# Mutational analysis of a nanobody designed against a biphenyl dioxygenase ferredoxin

The target was the ferredoxin subunit of biphenyl dioxygenase from Actinomycetes, an electron carrier.

Target sequence: MSEAFELVCAVADLPEVGGAPAVVGDVRMAIVRDEDGQVHAIDELCTHGAVSLAEGDVEGCEVECWLHGARFDLRSGQPQCPPAFAPVGVYAVRVMDENVYVDPTRRINA

The site was largely acidic. It comprised helical E55, strand residues including D57, V58, E59, E64 and R71, and loop residues including E16, V17, W66 and L67.

Starting nanobody: DVQLQASGGGSVQAGGSLRLSCVASQNLPSNWKRGWYRQVPGSQRERVALIRGDIPVYAGSVEGRFTISRDNAKNSIYLQMNNLKPEDSAVYYCRASRGRAYWGQGTQVTVSS

Predicted complex (target, then binder):
């Protein structure tokens, strides 16, 4: 399958820990840097409510929706606790020359 | 780094009130989340209240009894706790966050029956 990576932002446009919203292709995403400096791309909206995960706090490799405290693993998109029960989509990311590229056609979790 | 100092804890009889204060070492932008958490020994720390902008969110167990507020001119976060119950006894921690979270030192609240 052909790659469709699009330039989204510079790494410096992200918080040291935390996220920023982006629209990549037709997909609203949160671009999130974890505590180890790894960059992840996930669906922007929490699966339990219409709150942006780009605003979420990050601990380890998990992001927390501020409204109800739902937490999602950034690698798998899996919810870690109630009230969320459905995963968020996770997309392929490539960091090159201090720039973040995301392939909106390659959801890497089930 | 942001440093937070919580105060205002103490002992009170059930039905009483306490006001907790938390002072940040620097001005916090409006898009930061501010909150109060509590922990009983042997249990996980739990969220009590959070405010983002002017929108507060409360744990169900404290809704209607506790009010979170902020005073940006004083770099301060408050928790007004009314109609206190013995179940509210805990160490209370303030928290401020924008991606990364910063925690204050705890302040003990003890509610006797």
């Amino acid at each position: 399958m052909s790659e469709a990576f699009e330039l989204v932002c510079a790494v410096a446009d992200l918080p040291e820990v935390g996220g920023a919203p982006a629209v990549v292709g037709d997909v609203r995403m949160a671009i999130v840097r974890d505590e180890d400096g790894q960059v992840h791309a996930i669906d922007e909206l929490c699966t339990h409510g219409a709150v942006s995960l780009a605003e979420g706090d990050v601990e380890g490799c998990e992001v927390e929706c501020w409204l109800h405290g739902a937490r999602f693993d950034l690698r798998s998109g899996q919810p870690q606790c109630p009230p969320a029960f459905a995963p968020v989509g996770v997309y392929a990311v490539r960091v090159m020359d201090e720039n973040v590229y995301v392939d909106p056609t390659r959801r890497i979790n089930a | 780094d942001v440093q937070l100092q919580a105060s205002g804890g103490g002992s009170v009889q059930a039905g009483g009130s306490l006001r907790l204060s938390c002072v940040a070492s620097q001005n916090l932008p409006s898009n930061w989340k501010r909150g109060w958490y509590r922990q009983v020994p042997g249990s996980q720390r739990e969220r009590v209240a959070l405010i983002r902008g002017d929108i507060p969110v409360y744990a169900g167990s404290v809704e209607g009894r506790f009010t979170i507020s902020r005073d940006n001119a004083k770099n301060s976060i408050y928790l007004q706790m009314n109609n206190l119950k013995p179940e509210d006894s805990a160490v209370y921690y303030c928290r401020a966050s924008r991606g990364r979270a910063y925690w204050g030192q705890g302040t003990q609240v003890t509610v006797s029956s």

Both chains were numbered sequentially, without an antibody numbering scheme. All structures were computed, and binding outcomes were derived from those predicted interfaces rather than measured. Every mutation was made in the nanobody and judged against the parent, the best design up to that round.

Initially, nanobody K33, R47, R52 and R95 formed salt bridges with target D57, E64, E55 and D57, respectively. Nanobody K33, L50 and R52 lay against target W66, while CDR3 met the target around V17, D57 and V58.

## Round 1

For L50→K and S97→H, the predicted binding outcome was a large loss. In the parent, CDR2 L50 rested on target W66 and CDR3 S97 hydrogen-bonded to target D57. The variant could not be placed reliably, and the two effects were inseparable.

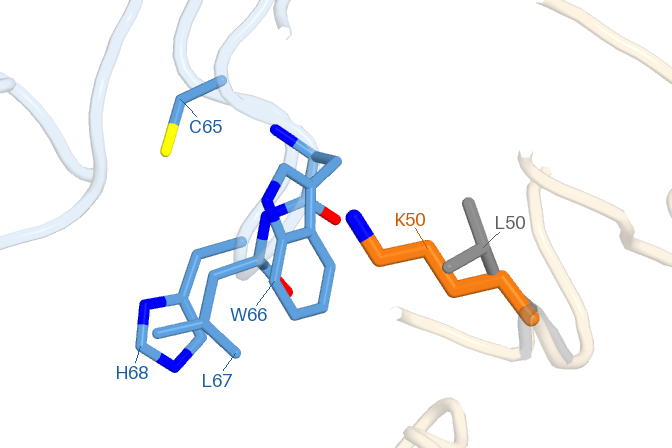
L50→K laid onto the parent's pose near target W66 and L67, with the old side chain gray, the new one orange and target residues blue. The close-ups each come from a single predicted structure, whose polar contacts are dashed; a bond that most other predictions lack is treated as absent in the text.

## Round 2

With N31→S and A101→I, the nanobody was predicted to bind better and became the new parent. CDR1 position 31 made no lasting contact in either form. In CDR3, isoleucine reached target D57 where alanine had not, suggesting that extra packing helped, although neither mutation was tested alone.

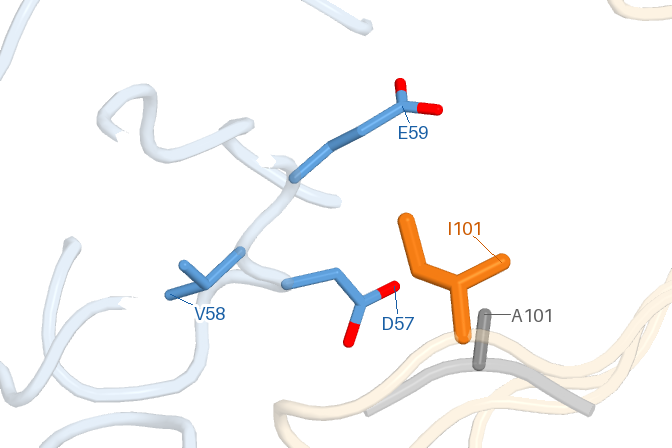
A101→I beside target D57, V58 and E59.

## Round 3

L50→D and R98→E received a computed verdict of a plain loss. Position 50 still contacted target W66, and CDR3 position 98 remained peripheral, but framework R47 lost its salt bridge to target E64. Adding two carboxylates near an acidic surface may have been unfavorable.

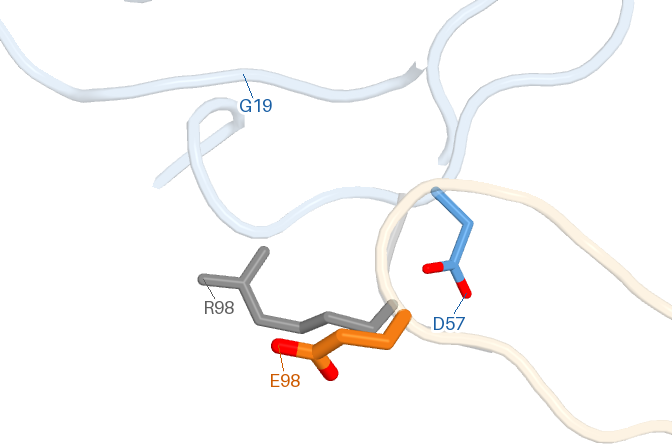
R98→E near target G19 and D57.

## Round 4

The modelled effect of R95→K and G99→I in CDR3 was a large loss, with no dependable pose. The parent's R95 bridged target D57 and E64, while the G99 backbone hydrogen-bonded to target D57 and V58. Lysine may have lacked arginine's reach, or branched isoleucine may have disturbed the backbone pairing.

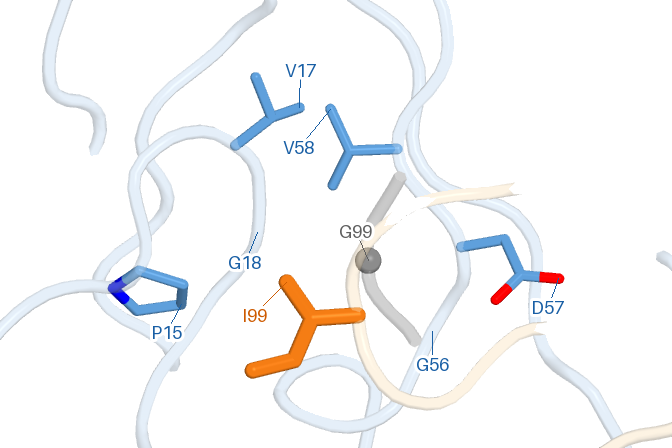
G99→I near target G18, D57 and V58.

## Round 5

With R52→F and I101→A, expected binding fell far below the parent's, and the pose was uncertain. CDR2 R52 had paired with target E55 and lain against target W66, while I101 had contacted target D57. Since the starting design docked with A101, phenylalanine was the likelier cause of the uncertain pose.

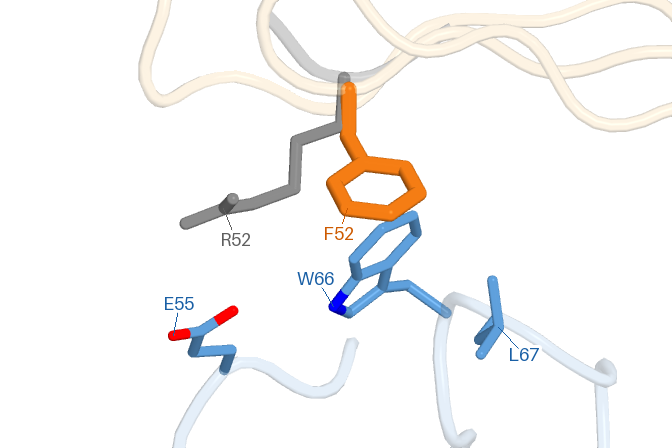
R52→F laid onto the parent's pose near target E55 and W66.

## Round 6

S97→E and R98→I were evaluated together, and the predicted verdict was a large loss. No credible complex emerged. R98 had only grazed the target, whereas S97 had hydrogen-bonded to target D57, which glutamate would plausibly repel.

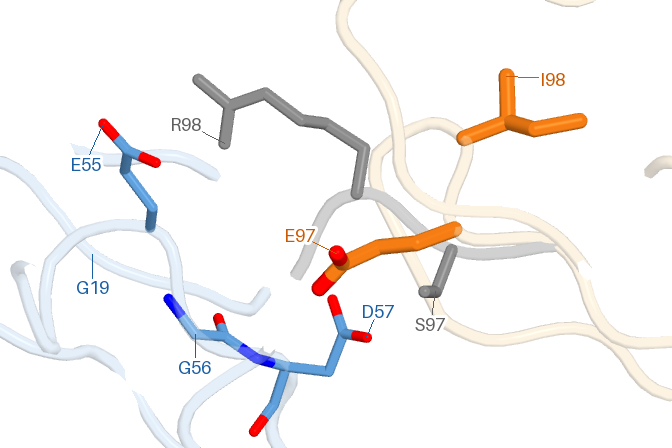
S97→E and R98→I laid onto the parent's pose near target G19 and D57.

## Round 7

For R95→L and G99→H, the computed outcome was a large loss, without a reliable pose. Leucine could not reproduce the salt bridges from R95 to target D57 and E64, and histidine added bulk where G99 had paired with the target backbone.

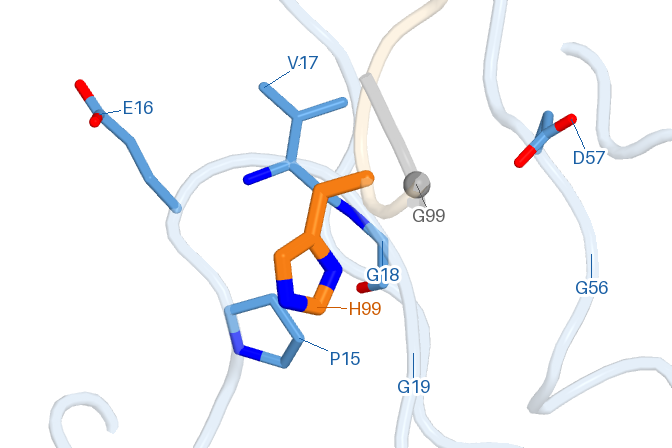
G99→H laid onto the parent's pose near target V17, G18 and D57.

## Round 8

With L50→I and R100→N, the nanobody ranked far below the parent in predicted binding. I50 lost leucine's steady contact with target W66. In CDR3, N100 stayed against target V17 and added a backbone hydrogen bond to it, but gave up arginine's salt bridge to target E16. The new bond apparently did not compensate.

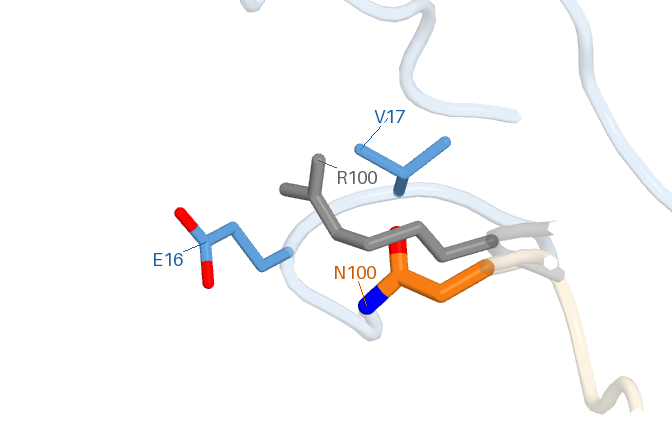
R100→N beside target E16 and V17.

## Round 9

V57→L and I101→F drew a modelled verdict of a large loss. In CDR2, L57 pressed against target W66 and L67, which valine had only brushed, and F101 extended from target D57 to V58, E59, E64 and R71. However, nanobody R95 lost its salt bridge to target D57 and lay near the like-charged target R71. The added bulk may have displaced a more valuable charge pair.

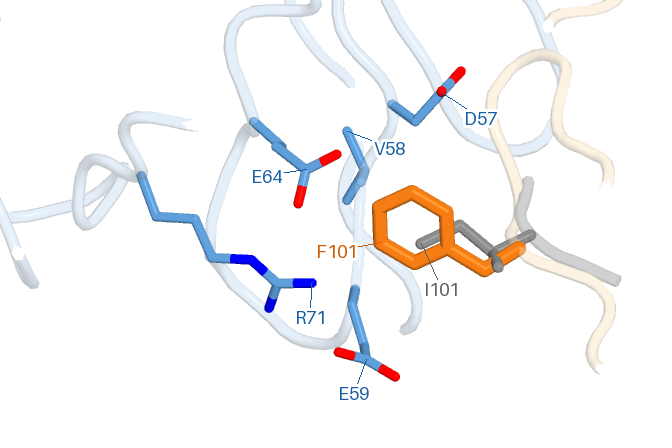
I101→F against target D57, V58, E59, E64 and R71.

## Round 10

The predicted result of R95→Y and S97→Y was a large loss, and no pose could be trusted. Both original residues had engaged target D57. Two aromatic rings probably crowded that carboxylate while removing a complementary charge.

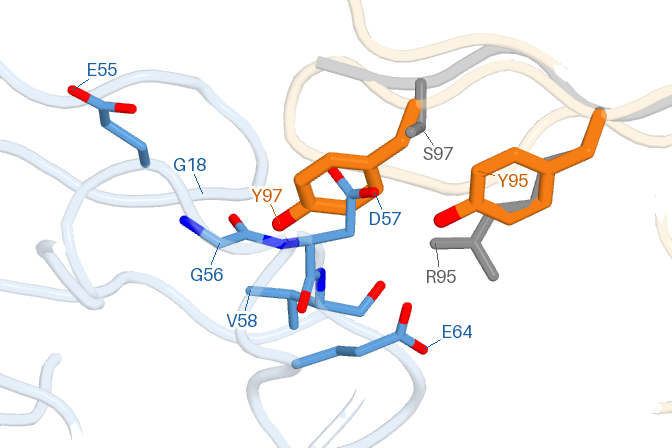
R95→Y and S97→Y laid onto the parent's pose near target D57 and E64.

## Round 11

With L50→R and S97→G, computed binding was far weaker than the parent's, and placement was unresolved. Glycine removed the hydroxyl that had bonded to target D57, while arginine replaced the compact hydrophobic side chain on target W66. Either could have been responsible.

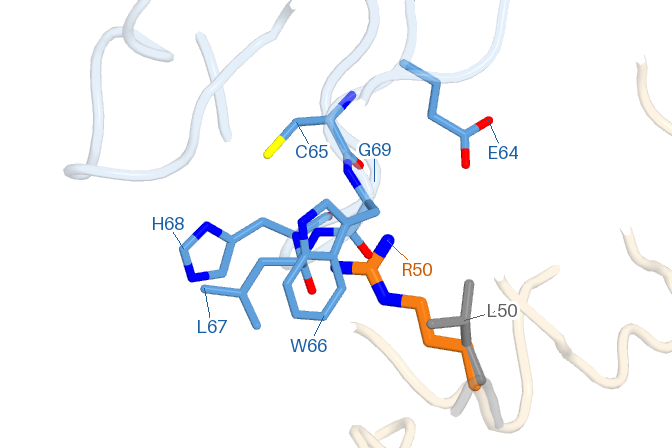
L50→R laid onto the parent's pose near target E64, W66 and L67.

## Round 12

For R95→G and G99→E, the predicted verdict was a large loss, with no convincing complex. The pair removed the arginine serving target D57 and E64 and introduced an acid at a backbone contact with target D57, probably worsening the charge match.

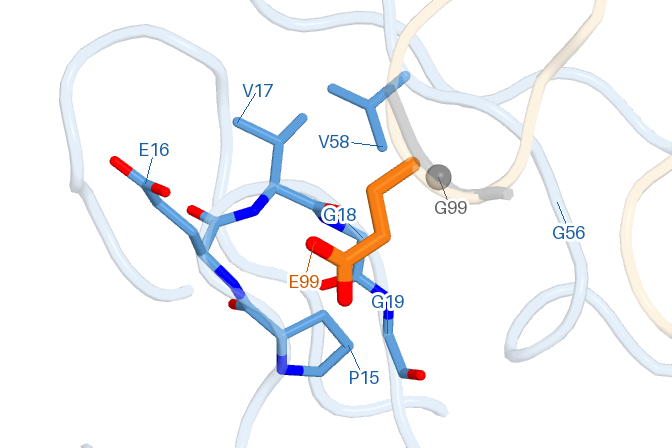
G99→E laid onto the parent's pose near target V17, G18 and V58.

## Round 13

The modelled outcome of S30→N and K33→R in CDR1 was a plain loss. Position 30 had no steady contact before or after. R33 preserved lysine's interactions with the target E55 backbone, D57 and W66, so local contacts did not explain the result. As in round 3, nanobody R47 lost its salt bridge to target E64, a possible contributor.

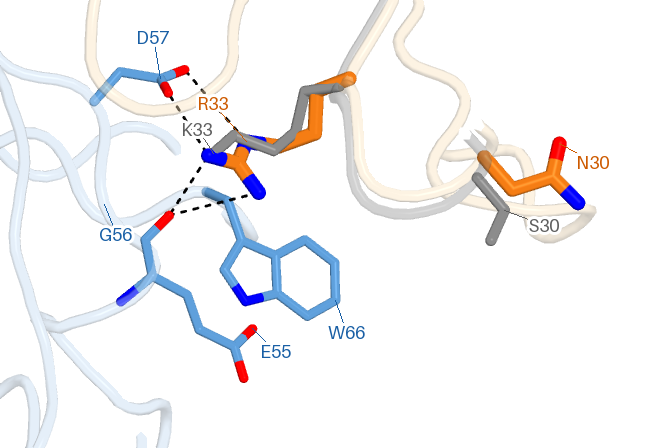
S30→N and K33→R near target E55, D57 and W66.

## Round 14

With G99→D and R100→Q, the nanobody was expected to bind far less well than the parent and had no reliable pose. Glutamine lacked the charge that had paired R100 with target E16, and aspartate brought an acid near target D57. Both plausibly weakened electrostatic attraction.

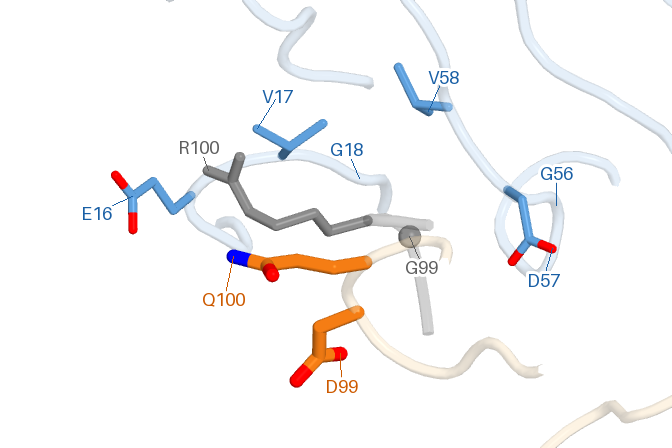
G99→D and R100→Q near target E16, V17 and D57.

## Round 15

R98→S and I101→M earned a computed verdict of a plain gain, and this variant became the parent. Position 98 remained marginal, while M101 extended the contact with target D57 to V58, E59 and E64. Framework Y37 gained a hydrogen bond to target E64. Nanobody R95 approached target R71 but, unlike in round 9, kept both salt bridges. Flexible methionine may have fitted where phenylalanine could not, although its contribution was not isolated.

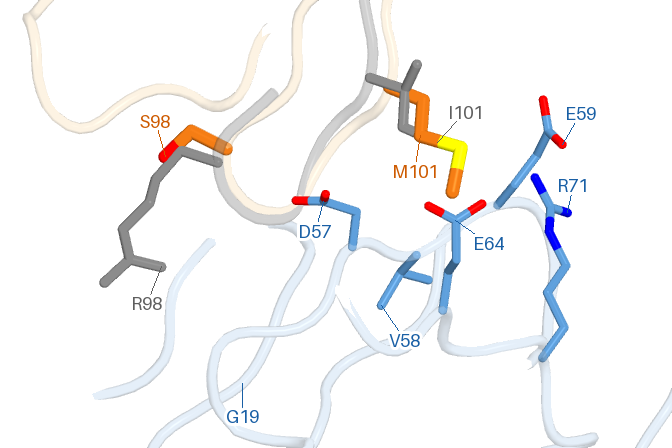
R98→S and I101→M near target D57, V58, E59 and E64.

## Round 16

For R52→M and S98→Y, the predicted outcome was a plain loss. M52 stayed against target W66 but could not form arginine's salt bridge to target E55. Y98, like serine, only skimmed target V17 and D57, making the missing charge pair the likelier explanation.

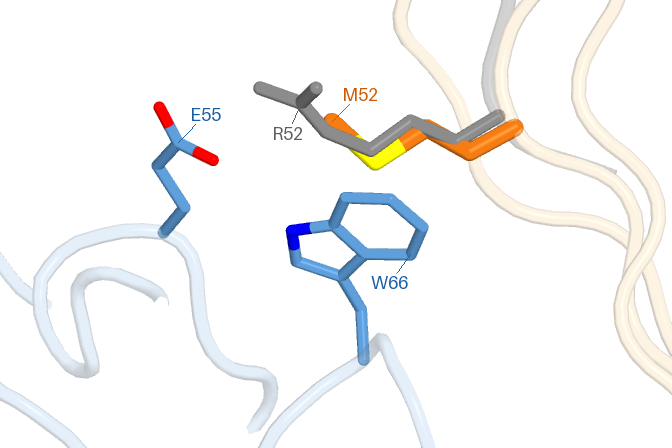
R52→M beside target E55 and W66.

## Round 17

With R95→K and G99→T, modelled binding ranked far below the parent's, and the pose was indeterminate. The parent had used these positions to hold target D57, V58 and E64. As in round 4, retaining the positive charge at position 95 was insufficient when G99 also changed.

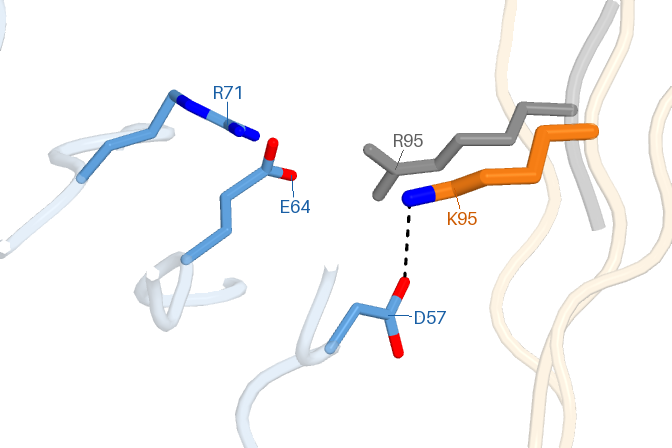
R95→K near target D57, E64 and R71.

## Round 18

K33→R and G99→K received a predicted verdict of a large loss. R33 kept lysine's polar contacts but no longer packed against target D57. K99 retained glycine's backbone bonds, contacted target G18 and hydrogen-bonded to the target backbone at G19 and A54. Nanobody V57 lost its contact with target L67, but these changes did not readily explain so large a decline.

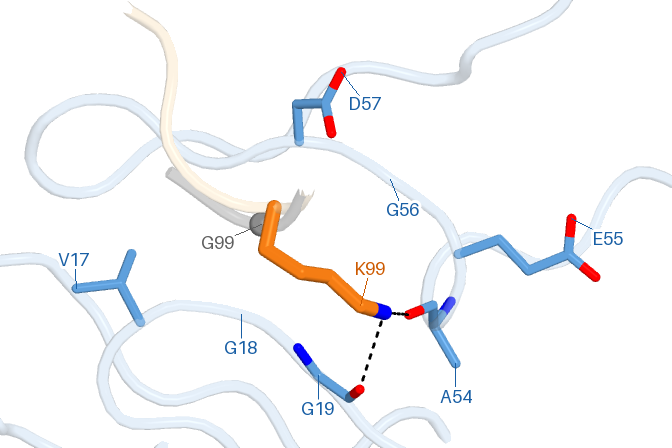
G99→K near target G18, G19, A54 and D57.

## Final design and target preferences

The best design came from round 15 and differed from the start by N31→S, R98→S and A101→M. Its predicted binding was far better than the starting nanobody's, and its interface was modelled with confidence.

Final nanobody: DVQLQASGGGSVQAGGSLRLSCVASQNLPSSWKRGWYRQVPGSQRERVALIRGDIPVYAGSVEGRFTISRDNAKNSIYLQMNNLKPEDSAVYYCRASSGRMYWGQGTQVTVSS

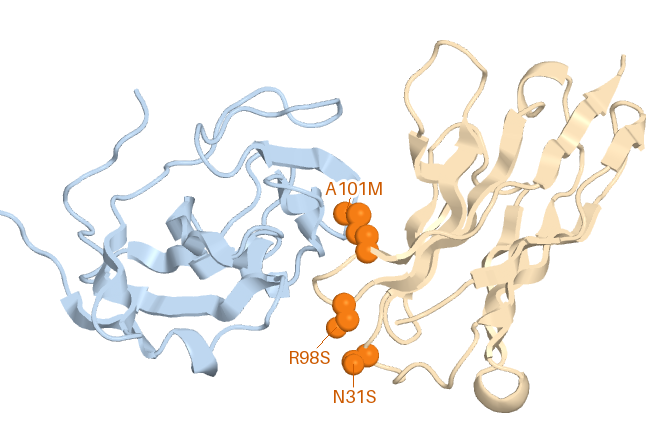
The final complex, with the target pale blue, the nanobody pale orange and side chains differing from the start as orange spheres.

The predictions favored basic side chains matched to the target's acids: nanobody K33 to D57, R47 to E64, R52 to E55, R95 to D57 and E64, and R100 to E16 and E35. Framework Y37 and W103 added hydrogen bonds to target E64 and E59. In CDR3, the small hydroxyl-bearing S97 and the G99 backbone held target D57 and V58, with flexible, hydrophobic M101 alongside. Leucine at nanobody position 50 and valine at 57 were retained by target W66 and L67, whereas peripheral position 98 accepted serine.

Because mutations came in pairs, individual preferences remained inferences. The predictions argued against adding acids, replacing S97 or G99, placing a bulky ring at position 101, or exchanging the salt-bridging residues, even for others of like charge. Additional contacts were favored only when the existing salt bridges survived.